Designing a nanobody against the PilZ domain of YcgR

The target, the PilZ domain of the flagellar brake protein YcgR from Thauera aminoaromatica: QRREFYRLQVPLAHELSCLLKAEDLARKPVEVSARVIDIGAGGVAVVVPTGAAEFVIGGTLPACRLALPDGEPIELDLEVRNLNRQTQRNGTEQLRVGLRFAALPRAADTRIQRYIFK

The starting nanobody: EVQLVESGGGVVQPGRSLRLSCAASGFYIRNFFMHWVRQAPGKGLEWIGNINVVRTTRYNPSLKSLVTISRDDSTNTLYLQMNSLRAEDTAIYYCARSFIYIPGSPPNLNLFDYWGKGTLVTVSS

The site spans target strands carrying S17, L19, P29 to S33, P49 and R65, along with target loop residues E15, A52 and P73. At the start, the nanobody's CDR1 loop reaches from target E15 to S33, CDR2 lies against target L19 and R65, and CDR3 pairs its backbone with target E31 and S33.

All structures and outcomes here are computed predictions, not measurements. Numbering is sequential along each chain and follows no antibody scheme. Residues belong to the binder unless marked as the target's. Each variant is built on the running best and compared with it.

1. What follows from Y to T at position 28 and Y to D at position 101? Predicted binding is essentially unchanged, so the starting design stays. T28 trades packing on target L12 and A13 for a hydrogen bond to target E15. D101 keeps the backbone bond to target E31 but brings a like charge close, and R58 loses its salt bridge there. Gains and losses may cancel.

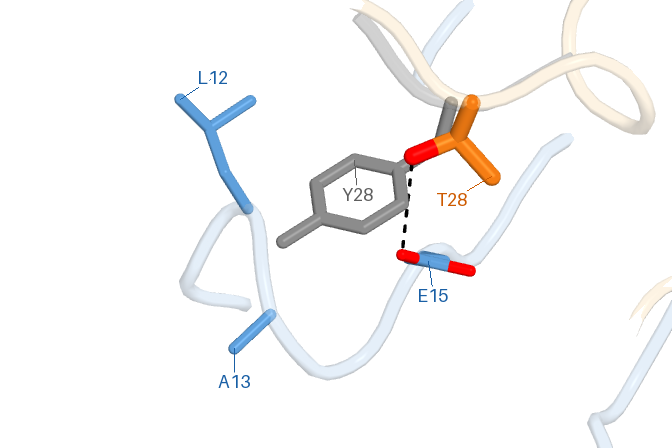
Y to T at position 28 beside target L12, A13 and E15, with the old side chain gray, the new one orange and target residues blue. Here and below, any dashes link polar atoms that lie close in one sampled model; the text counts only contacts that most of the models share.

2. What about Y to K at position 28 with F to Y at position 32? Predicted binding is weaker, and neither edit is kept. K28 forms a salt bridge with target E15, which may not repay the lost packing on target L12 and A13. Either ring at 32 only grazes target S33.

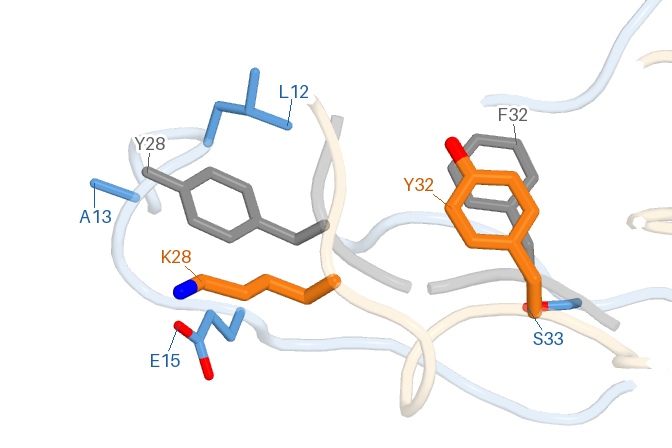
Y to K at position 28 and F to Y at position 32, with target L12, A13, E15 and S33.

3. How do R to Y at position 58 and F to L at position 99 fare? The modelled interface improves, making this the running best. Y58 replaces the salt bridge to target E31 with a hydrogen bond. L99 retains backbone pairing with target S33 and packing on target P49, and now also packs against the serine. Leucine may fit this strand more closely, though either edit could be responsible.

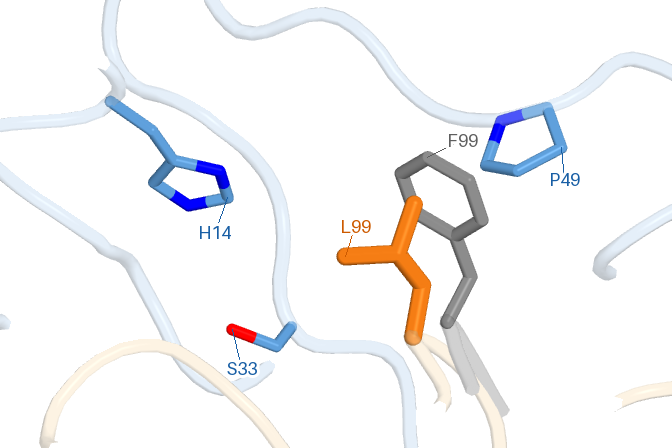
F to L at position 99, with target H14, S33 and P49.

4. What comes of Y to S at position 28, N to L at position 31, V to I at position 53 and Y to T at position 101? Predicted binding is about the same, and the running best stands. S28 hydrogen-bonds to target E15, while L31 rests against that residue instead of bonding to its backbone. I53 reaches target L19 and S33. Packing lost by V54, L99 and I102 may offset these gains.

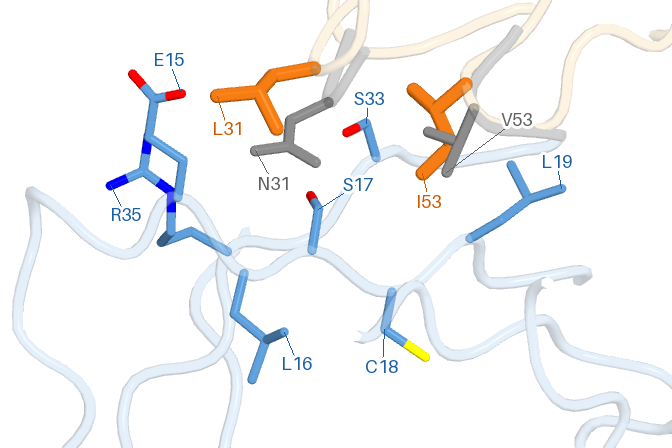
N to L at position 31 and V to I at position 53, with target E15, S17, L19 and S33.

5. And N to L at position 31, V to I at position 53, Y to T at position 101 and I to T at position 102? Predicted binding is stronger, and all four carry forward. L31 lies against target E15, the longer I53 meets target L19, and T101 preserves the backbone bond to target E31. P103 takes over from residue 102 against target V30. This variant differs from the previous one only at 28 and 102, but the contacts do not clearly explain its advantage.

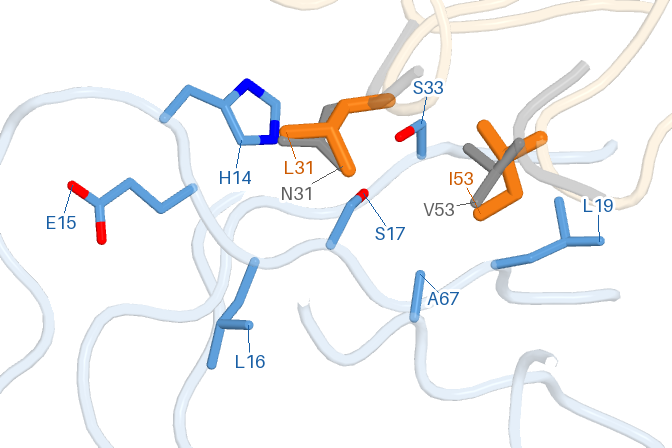
N to L at position 31 and V to I at position 53, with target E15, L19 and S33.

6. What happens with F to H at position 33 and V to K at position 54? The modelled interface deteriorates sharply, and both edits are dropped. The binder cannot be placed reliably, so its new contacts are unknown. F33 covers target L19 and E31 to S33 in the running best, and V54 touches target R65 and P73. Histidine may be too polar for that patch, and lysine may repel the arginine.

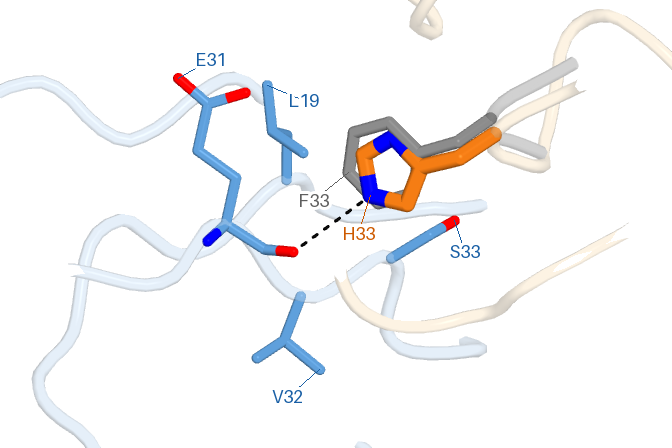
F to H at position 33, with target L19, E31, V32 and S33.

7. What do N to I at position 52 and V to L at position 54 do? Predicted binding is reduced, so the running best stays. I52 cannot make the side-chain hydrogen bond that N52 offers target E31. L54 adds target L19 to its existing contacts, suggesting that extra hydrophobic packing does not make up for a polar partner.

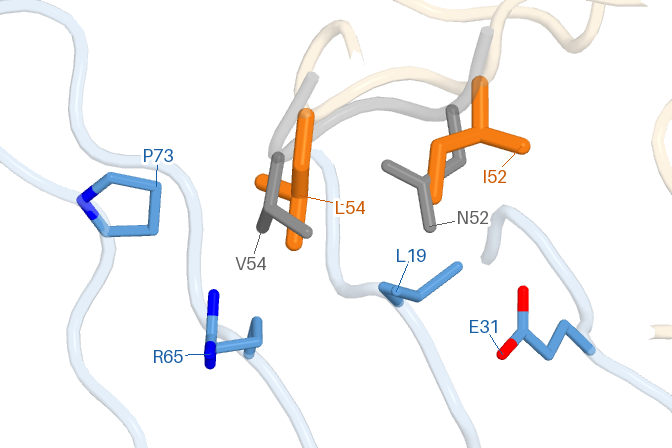
N to I at position 52 and V to L at position 54, with target L19, E31, R65 and P73.

8. How about F to K at position 32 and V to E at position 54? Predicted binding is weaker, and the pair is set aside. K32 gains a salt bridge to target E15, and E54 bridges to target K21 and R65. However, position 54 leaves target P73, and R30 loses its bond to the backbone of target E15. The new charge pairs may not cover the cost of shedding water.

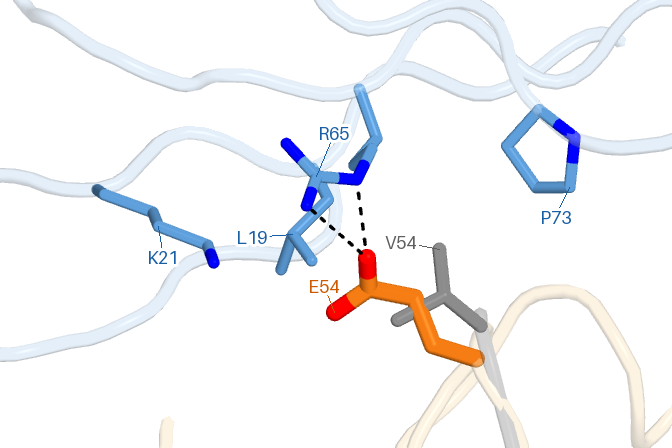
V to E at position 54, with target L19, K21, R65 and P73.

9. Where do L to F at position 99 and T to A at position 101 lead? Predicted binding is much weaker, and neither is retained. Both positions keep their backbone bonds, so direct contacts explain little. Elsewhere, R30 loses its bond to the backbone of target E15, and P103 leaves target P29. A bulkier residue at 99, or the loss of strand-favoring threonine, might shift the loop.

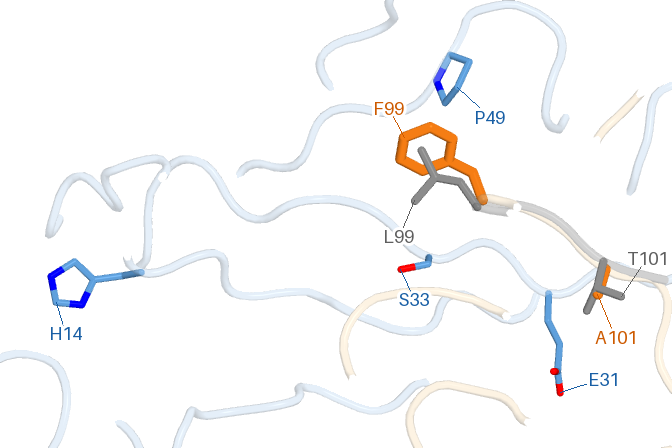
L to F at position 99 and T to A at position 101, with target E31, S33 and P49.

10. What results from F to N at position 32, L to Y at position 99, I to N at position 100 and T to M at position 102? The modelled interface deteriorates greatly, leaving the running best in place. Y99 reaches target A52, N100 bonds to that residue's backbone, and M102 meets target K28, while N32 stays peripheral. R30 and L31 lose contacts with target E15, as does P103 with target V30. These losses may matter, but no single edit can be blamed.

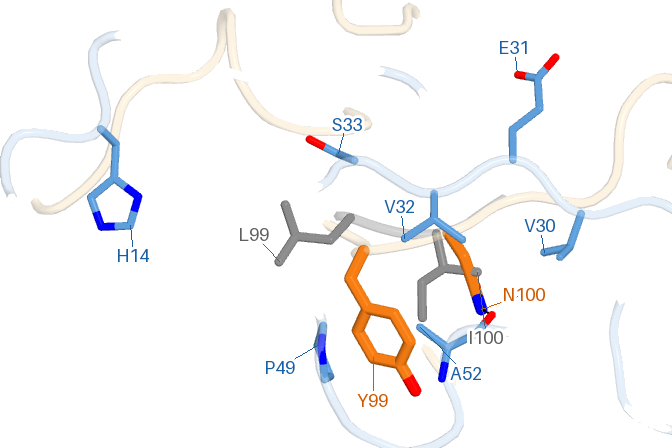
L to Y at position 99 and I to N at position 100, with target V30, V32, S33, P49 and A52.

11. What about Y to S at position 28 and R to G at position 55? Predicted binding is slightly improved, and this becomes the running best. Y28 has no lasting target contact by this stage, whereas S28 hydrogen-bonds to target E15. I53 also gains packing on target S33. Neither residue at 55 engages the target steadily, though glycine could act through loop shape.

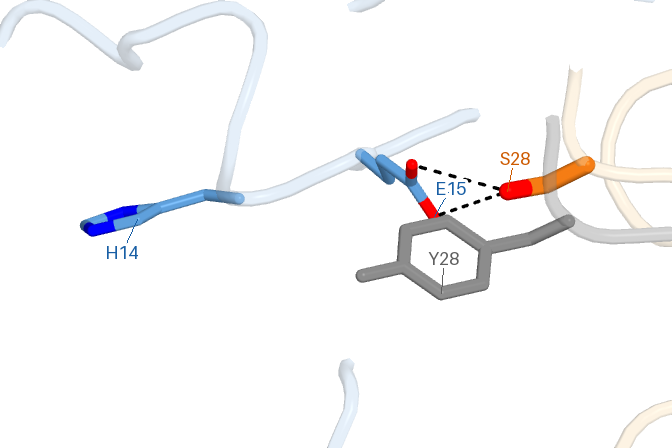
Y to S at position 28, with target H14 and E15.

12. How do F to A at position 33 and L to Y at position 99 fare? Predicted binding is reduced, and both are discarded. A33 only brushes target S33, giving up the ring's packing on target L19, E31 and V32. Y99 keeps its backbone pairing and its contact with target P49, so the missing ring is a plausible cause.

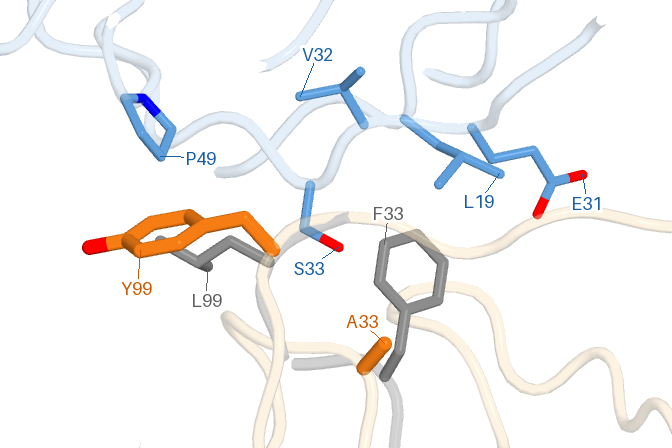
F to A at position 33 and L to Y at position 99, with target L19, E31, V32, S33 and P49.

13. What if F to A at position 33 comes with P to V at position 103? The modelled interface deteriorates, and the running best holds. Unlike proline, V103 has a backbone NH, and it forms a backbone bond with target P29 while keeping the old packing. That apparently cannot compensate for the patch A33 leaves uncovered.

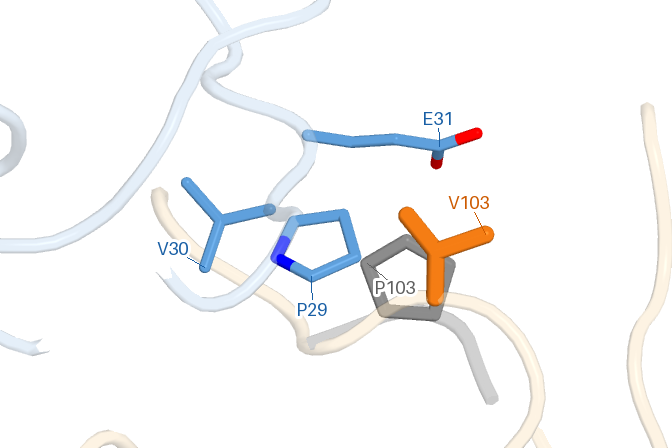
P to V at position 103, with target P29, V30 and E31.

14. And L to E at position 99 with P to V at position 103? Predicted binding is weaker, so neither carries forward. E99 gains a salt bridge to target R35, and V103 again bonds to target P29. Yet S28 and R30 lose their polar contacts with target E15, suggesting that gains in CDR3 can come at CDR1's expense.

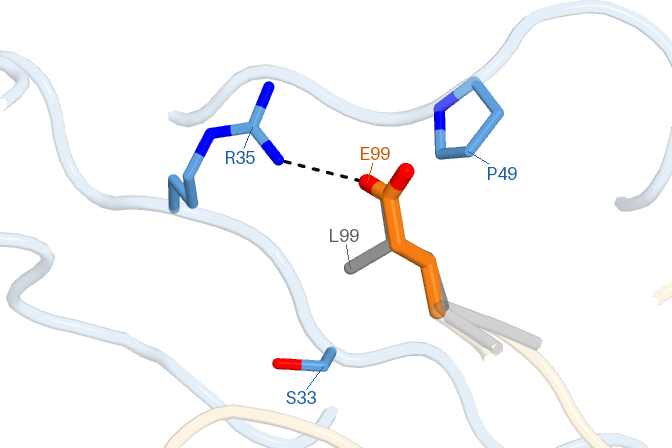
L to E at position 99, with target S33, R35 and P49.

15. What follows from F to N at position 33 and P to F at position 103? Predicted binding is greatly reduced, and the variant is dropped. N33 hardly reaches target E31 and S33, and R30 loses its salt bridge to target E15. F103 touches the same target residues as proline, so its ring seems no substitute for the one removed.

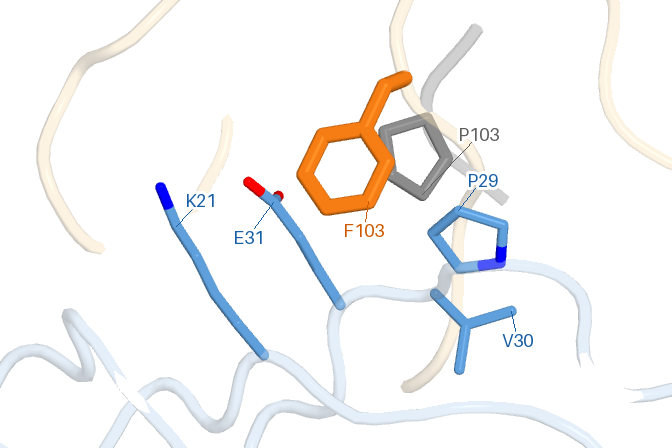
P to F at position 103, with target K21, P29, V30 and E31.

16. What comes of V to F at position 54, Y to R at position 58, L to S at position 99 and P to V at position 103? The modelled interface deteriorates, and none is kept. F54 adds target L19 and A67, R58 forms a salt bridge with target E31, and S99 and V103 both pair with the target backbone. N52 loses its bond to target E31 and I53 leaves target S33, perhaps because CDR2 is crowded.

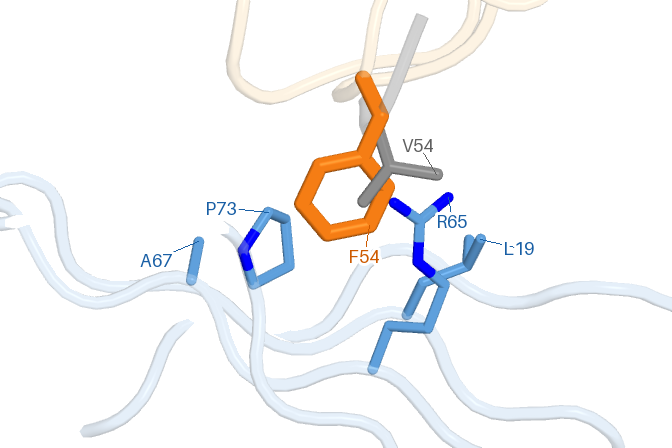
V to F at position 54, with target L19, R65, A67 and P73.

17. What happens with F to A at position 33, T to D at position 56, S to G at position 105 and N to G at position 110? Predicted binding is weaker, and the running best remains. A33 again forfeits the ring's packing. D56 gains a salt bridge to target R65 but sits near the like charge of target E31. Positions 105 and 110 make no stable target contact before or after.

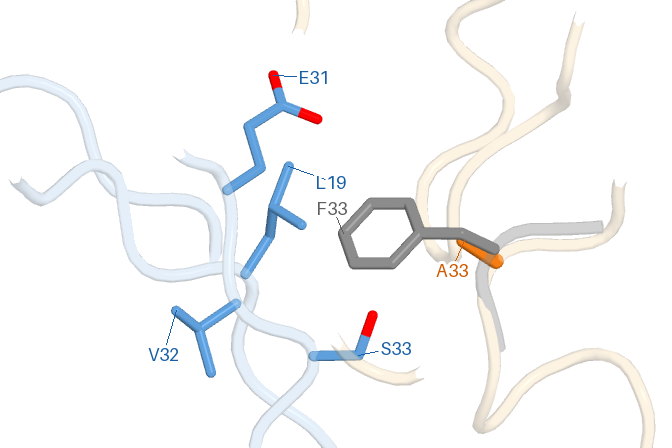
F to A at position 33, with target L19, E31, V32 and S33.

The overall best is variant 11: EVQLVESGGGVVQPGRSLRLSCAASGFSIRLFFMHWVRQAPGKGLEWIGNINIVGTTYYNPSLKSLVTISRDDSTNTLYLQMNSLRAEDTAIYYCARSLITTPGSPPNLNLFDYWGKGTLVTVSS

It differs from the start by S28, L31, I53, G55, Y58, L99, T101 and T102. Its predicted binding is far stronger, and its interface is modelled with confidence.

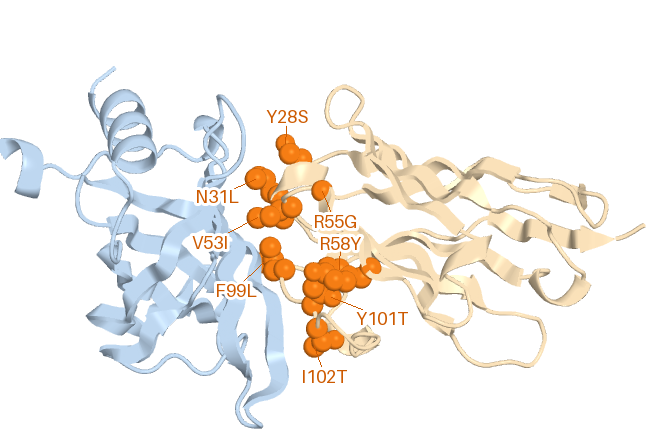
The whole final complex, with the target pale blue, the binder pale orange and side chains that differ from the start as orange spheres.

The predictions favor a binder that pairs with the target strand and covers the hydrophobic surface beside it. L99 and T101 supply backbone bonds to target S33 and E31, while nonpolar I100 and P103 cover target P49, A52 and P29 to E31. Position 33 appears to need a large hydrophobic ring over target L19 and V32, supported by aliphatic side chains at 53 and 54. Around this core, the models favor polar partners for two glutamates: S28 and R30 for target E15, with L31 packed alongside, and N52 and Y58 for target E31.

The predictions disfavor small or polar residues at 33, larger or charged ones at 54, and aromatic or polar replacements for L99, although each of these comes with other edits. They also argue against adding a salt bridge or backbone bond at the cost of the F33 packing or the contacts with target E15.